Nanobody design against an acyl carrier protein

The target is an acyl carrier protein from Bauldia.

Target sequence: MDTLGRVQKIIAEQLERPSDDVRPETRLENLGDSLDLIEVVYALEVEFKVDVPLNSKAPGESLDTVQDVARIIDRLVAEREAA

Starting nanobody, numbered sequentially: DVQLVESGGGLVQAGGSLRLSCAASGFTLGDYRMYWGRQAPGKGREWVSGIQGGSDNTAYASSVKGRFTISRDNAKNTLYLQMNNLKPEDTALYYCVKPLYSREERTERPPRPLYWGQGTQVTVSS

Folding the sequences together gives this model.
Amino acid sequence: MDTLGRVQKIIAEQLERPSDDVRPETRLENLGDSLDLIEVVYALEVEFKVDVPLNSKAPGESLDTVQDVARIIDRLVAEREAA
Amino acid sequence: DVQLVESGGGLVQAGGSLRLSCAASGFTLGDYRMYWGRQAPGKGREWVSGIQGGSDNTAYASSVKGRFTISRDNAKNTLYLQMNNLKPEDTALYYCVKPLYSREERTERPPRPLYWGQGTQVTVSS
Repeated sequence: MDTLGRVQKIIAEQLERPSDDVRPETRLENLGDSLDLIEVVYALEVEFKVDVPLNSKAPGESLDTVQDVARIIDRLVAEREAA
Repeated sequence: DVQLVESGGGLVQAGGSLRLSCAASGFTLGDYRMYWGRQAPGKGREWVSGIQGGSDNTAYASSVKGRFTISRDNAKNTLYLQMNNLKPEDTALYYCVKPLYSREERTERPPRPLYWGQGTQVTVSS
């Protein structure tokens, strides 16, 4: 399962939403409030063994959708592996 | 026992300032990523600010950036939120939030990884 698929699964499980609700284009604001999303970040850190910085949305990056989360996770995993 | 006790709320006029405190016990606050959240009546919970465990990296919601400052005092095991230039839309119950585990303890995905306190009310009059 690729990063996007793993991210979709974790979000659905963490927020107790049907898998069909969590599509790549689904906006995060439609899935939960801001604190729900912090809980998701914690679950992703455990799954991918990365530290997600508090300012994970760097200048120029988008953090609106499920796909955006997966891109950020891909970047963090790549940075960890390059070290 | 983990306890989070918020204080420092109150009634303040727009443009005023307040400093909120979150006294922590049962854990070492500086080891954890900590947050301030707020909730106005009938609205969802809103993330306000966070501070990284083990460092002083901070982040803010766009609605409060430039007006609010998160900090902590590890000797007092206390988290702070300095709120300046307050607006009526800042009216809410404010609470501090602790993750269940520190960075070093994360080995399993918990179903509910966050704790929060009872909160302190901030009311901003126009």

All structures and binding effects here come from computation rather than measurement.

Trial 1 applies G50R + P111R to the starting nanobody, our first reference, and predicted binding is essentially unchanged. In CDR2, R50 adds a salt bridge to target E45 and packs on target L54, while R111 in CDR3 keeps proline's backbone hydrogen bond to target Q14. However, the pose shifts and binder R33 and Q52 leave target L54, so gains and losses may cancel. The reference stays.

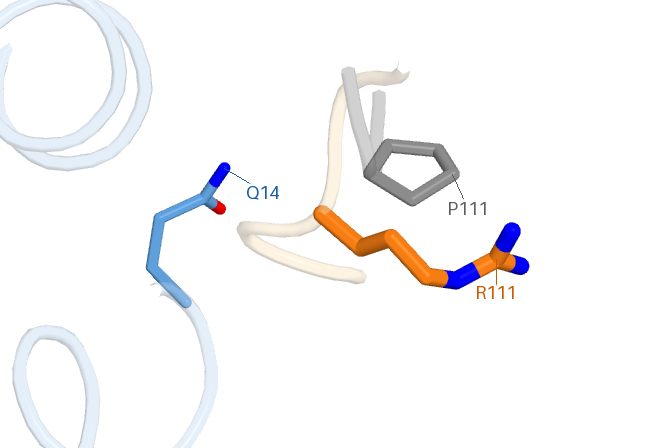
P111R beside target Q14, with the old side chain gray, the new one orange and target residues blue. Here and below, any dashes link polar atoms that lie close in one sampled model; some don't hold up in repeat predictions, and the text doesn't count them.

Trial 2 is E108Q + P113Y in CDR3, and the predicted effect is positive. P113 rests on target E39 and Y42; the larger tyrosine spreads over target Q14, Y42, A43 and V46, with a backbone hydrogen bond to E39. Q108 makes no lasting contact, but removes a negative charge facing an acidic protein. Either better coverage of the helix or reduced repulsion could help. Both replacements enter the reference.

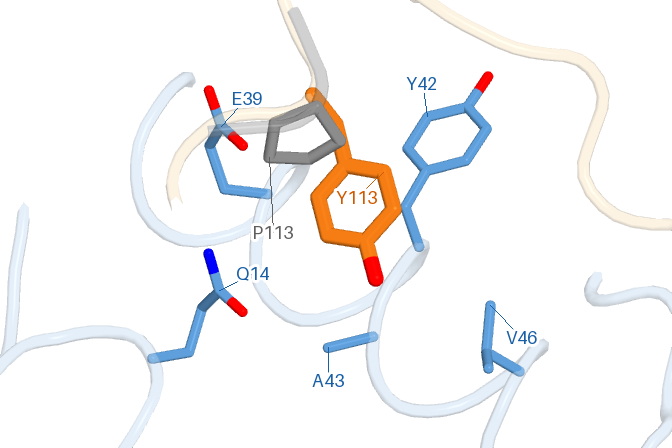
P113Y with target Q14, E39, Y42, A43 and V46.

Trial 3, L114S, is predicted to be strongly deleterious. This CDR3 leucine lies against target L35, I38, E39 and Y42, and with serine no reliable binding pose emerges. A small polar side chain presumably cannot fill that largely hydrophobic patch. Leucine stays.

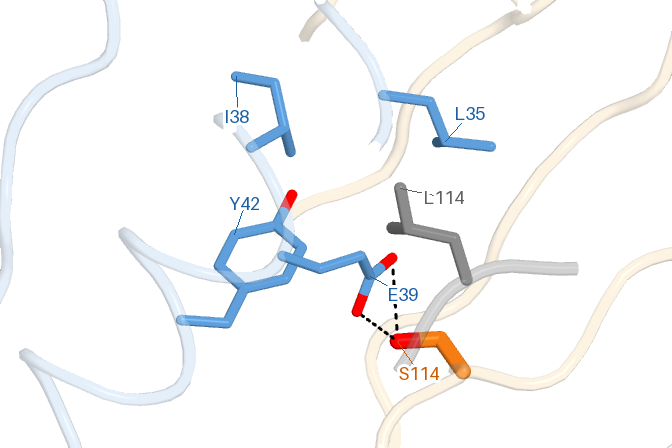
L114S with target L35, I38, E39 and Y42.

With Y113L + L114A in trial 4, predicted binding is greatly reduced. The original pair covers the target helix from L35 to V46, and the smaller pair yields no dependable pose. Given L114S, shrinking residue 114 might be enough to explain this, so leucine at 113 cannot be judged separately. Neither is kept.

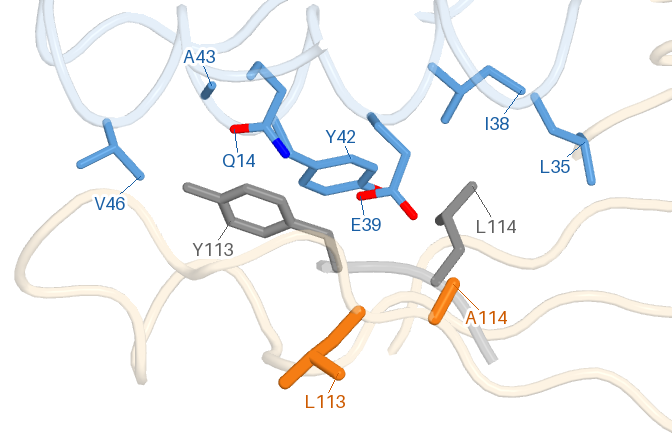
Y113L + L114A laid onto the earlier design's pose, with target Q14, L35, I38, E39, Y42, A43 and V46.

Trial 5 tests Q52I in CDR2, which is predicted to be neutral. Isoleucine packs on target L54 as glutamine does, while binder R33 loses its hydrogen bond to the target V52 backbone. Extra hydrophobicity seems to buy little here, and Q52 remains.

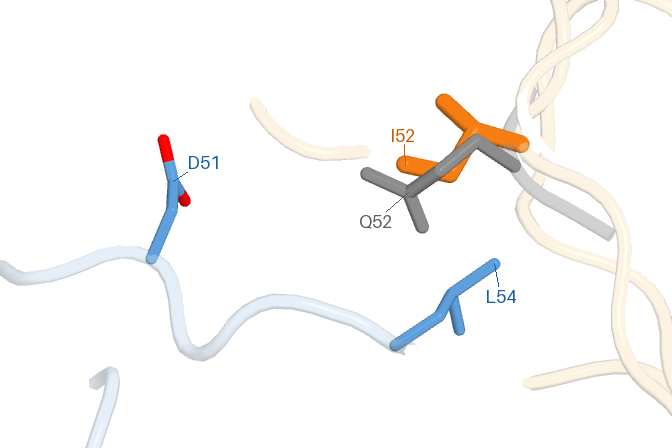
Q52I near target D51 and L54.

Trial 6, T107V in CDR3, leaves predicted binding about the same. Neither side chain touches the target consistently, so exchanging a hydroxyl for a methyl probably has little to act on. The reference is unchanged.

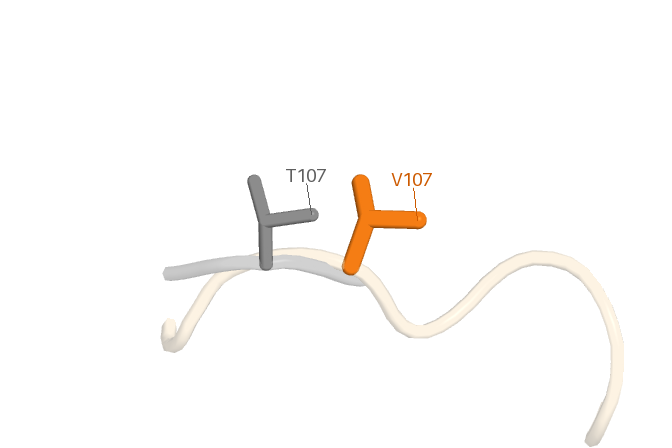
T107V, with no target residue close enough to draw.

For R33Y + Y35T in CDR1, trial 7, the predicted effect is strongly negative. Binder R33 forms a salt bridge with target E45, hydrogen-bonds to the V52 backbone and packs on L54; binder Y35 contacts target I38 and hydrogen-bonds to Y42. The variant has no trustworthy pose, so the damage cannot be traced to either replacement, and both are dropped.

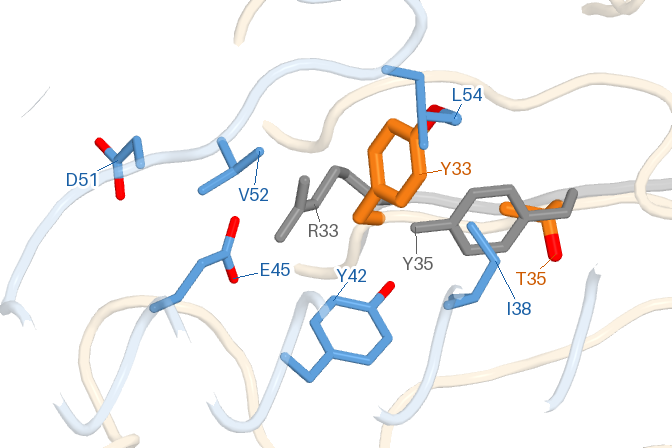
R33Y + Y35T with target I38, Y42, E45, D51, V52 and L54.

Trial 8, R106N + R109K in CDR3, is inferior by the score. Residue 106 only grazes target V46 before and after. R109, however, pairs with target E13 and packs on A43 and V46, whereas lysine merely brushes E13 and Q14. Binder P111 also loses its backbone hydrogen bond to target Q14. Arginine's reach and broad charged group may matter at 109, though that replacement is not isolated. Both arginines stay.

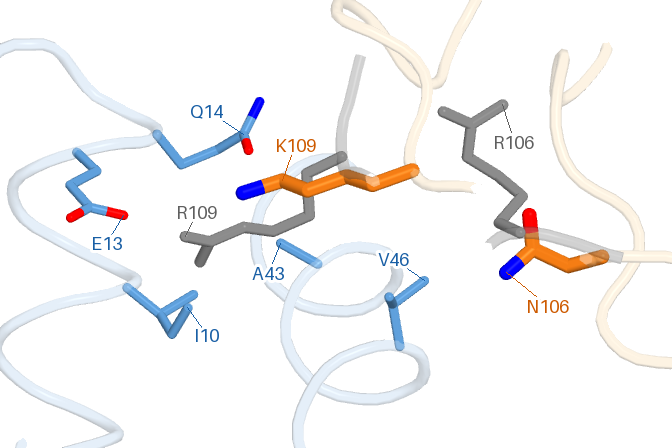
R106N + R109K with target I10, E13, Q14, A43 and V46.

Trial 9 makes R33I, and the predicted effect is negligible. Isoleucine keeps the packing on target L54 but gives up the E45 salt bridge and the V52 hydrogen bond, which binder R103 takes over. The charge thus looks dispensable in this setting, perhaps because packing survives and CDR3 compensates. R33 is retained.

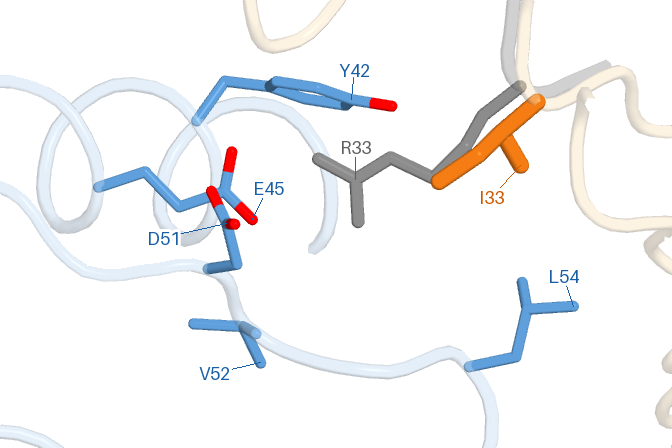
R33I with target Y42, E45, D51, V52 and L54.

In trial 10, N57W + R106W reduces predicted binding. Both original residues hardly reach the target, while W57 in CDR2 packs on target L54 and N55, and W106 on target V46 and K49. The added contacts do not explain the result. Losing a positive charge, or the backbone hydrogen bond from binder P111 to target Q14, may outweigh them, as both also disappear in trial 8. The pair is discarded.

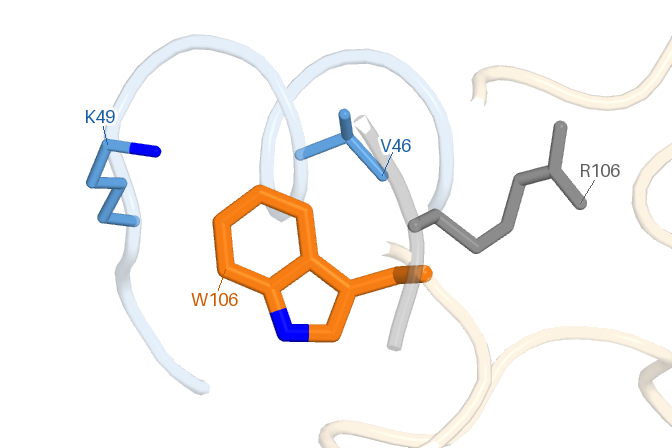
R106W beside target V46 and K49.

Trial 11, Y35H, is superior by the score. Histidine preserves the hydrogen bond to target Y42 but sheds tyrosine's packing on I38 and Y42, and target L35 now contacts binder W47 instead of L114. The contacts give no clear reason for the gain; possibly a smaller polar ring fits more comfortably. H35 joins the reference.

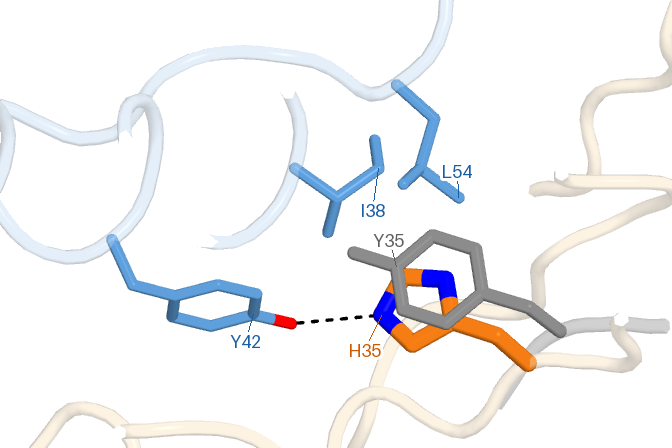
Y35H with target I38, Y42 and L54.

Trial 12 combines R33G + G50S, and predicted binding is sharply reduced. Glycine abandons arginine's interactions with target E45, V52 and L54 and scarcely touches Y42. S50 gains packing on target L54, but binder L114 loses its backbone hydrogen bond to target E39. Since R33I is tolerated, lost bulk at 33 is a plausible cause, as is crowding at 50. Neither replacement is adopted.

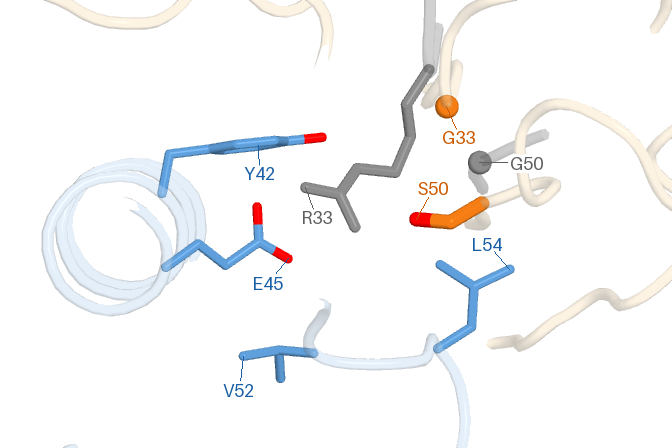
R33G + G50S with target Y42, E45, V52 and L54.

Trial 13, Q108E + Y113P, is predicted to be deleterious. It reverses trial 2 with H35 present. Proline retreats to target E39 and Y42, giving up Q14, A43 and V46, and both 113 and 114 lose their backbone hydrogen bonds to target E39. Residue 108 skims target V46 either way. This supports a role for tyrosine, although the charge again changes too. The reference stands.

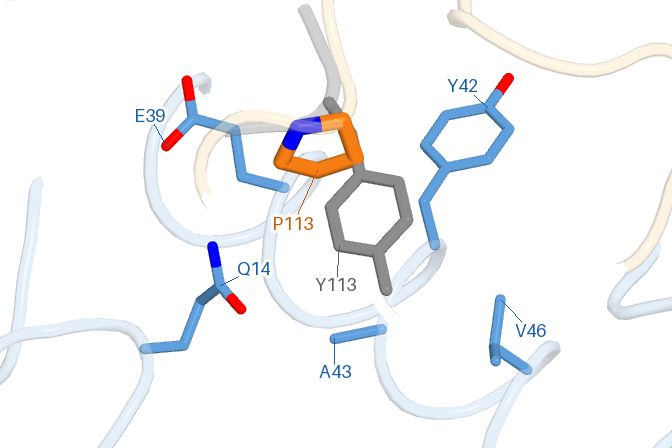
Y113P with target Q14, E39, Y42, A43 and V46.

The predicted effect of Q108E + R112N, trial 14, is negative. Both CDR3 positions touch the target only lightly before and after, 108 at V46 and 112 around E39. Binder R33 loses its hydrogen bond to target Y42, and binder L114 its bond to target E39. Both replacements make the loop more negative, which plausibly suits this acidic surface poorly. They are set aside.

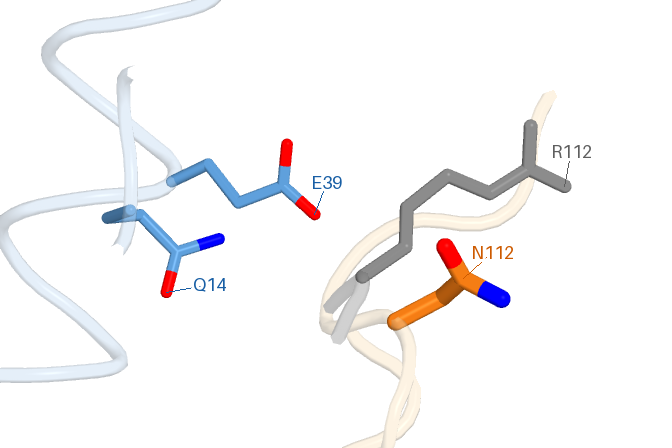
R112N near target Q14 and E39.

Trial 15 introduces T107M + P110F in CDR3, and predicted binding is improved. Where threonine makes no stable contact, M107 packs on target V46 and forms a backbone hydrogen bond to target K49. Methionine may reach a surface that the shorter threonine and valine miss. F110 turns proline's glancing contact with target Q14 into a backbone hydrogen bond, perhaps by freeing the loop's geometry. Their contributions cannot be separated, and both are carried forward.

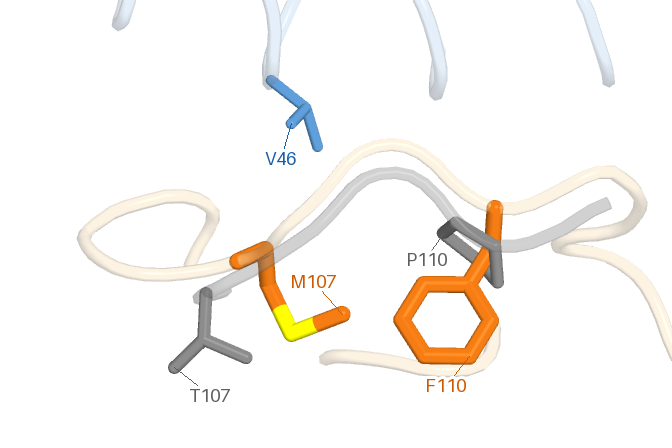
T107M + P110F with target V46.

Trial 16 takes G50R alone, and it is far inferior by the score. Arginine packs on target L54, which glycine only grazes, but the E45 salt bridge of trial 1 is absent. Binder R33 and A59 lose target L54, and framework R45 loses a backbone hydrogen bond to target S34. Arginine may crowd its neighbors, a cost possibly offset in trial 1 by the shifted pose and salt bridge. Glycine stays.

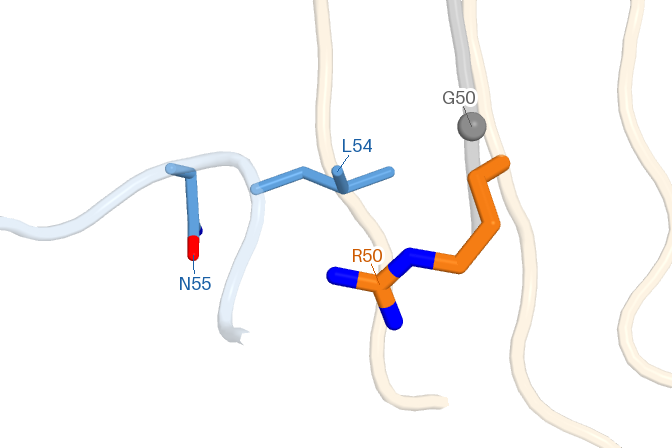
G50R near target L54 and N55.

The best design overall is the trial 15 reference, carrying Y35H + T107M + E108Q + P110F + P113Y. Its predicted binding is far better than the starting design's, and its modelled interface is confident.

Final sequence: DVQLVESGGGLVQAGGSLRLSCAASGFTLGDYRMHWGRQAPGKGREWVSGIQGGSDNTAYASSVKGRFTISRDNAKNTLYLQMNNLKPEDTALYYCVKPLYSREERMQRFPRYLYWGQGTQVTVSS

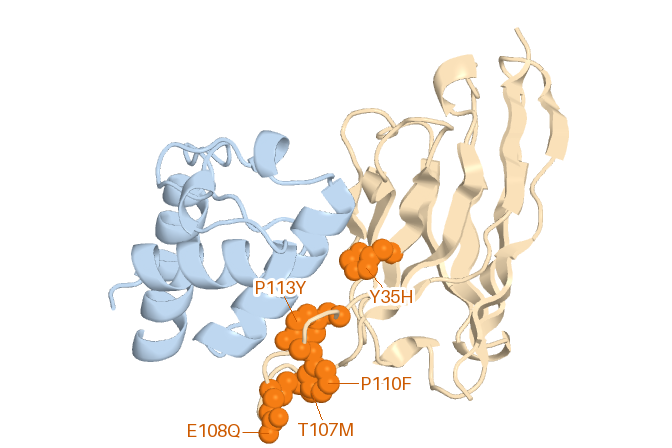
The final complex, with the target pale blue, the binder pale orange and side chains that differ from the start as orange spheres.

For this target, the predictions favor close coverage of the helix from L35 to V46. The clearest need is a sizable hydrophobic side chain at binder 114, with leucine against target I38, E39 and Y42. Histidine at binder 35 is preferred to tyrosine for hydrogen bonding to target Y42. Favored as parts of pairs are aromatic Y113 across the helix, uncharged Q108, long M107 on target V46 and F110 with its backbone at target Q14.

Around this core, the predictions favor keeping binder R109 opposite target E13, and a substantial side chain at binder 33 against target L54, whether arginine or isoleucine. The untested framework residues R45, W47 and Y95 hold the target's D33 to I38 stretch through salt bridges, backbone hydrogen bonds and packing. The changes to avoid are shrinking binder 114, making CDR3 more negative, replacing G50 with something bulky, and adding large aromatics merely to gain contacts.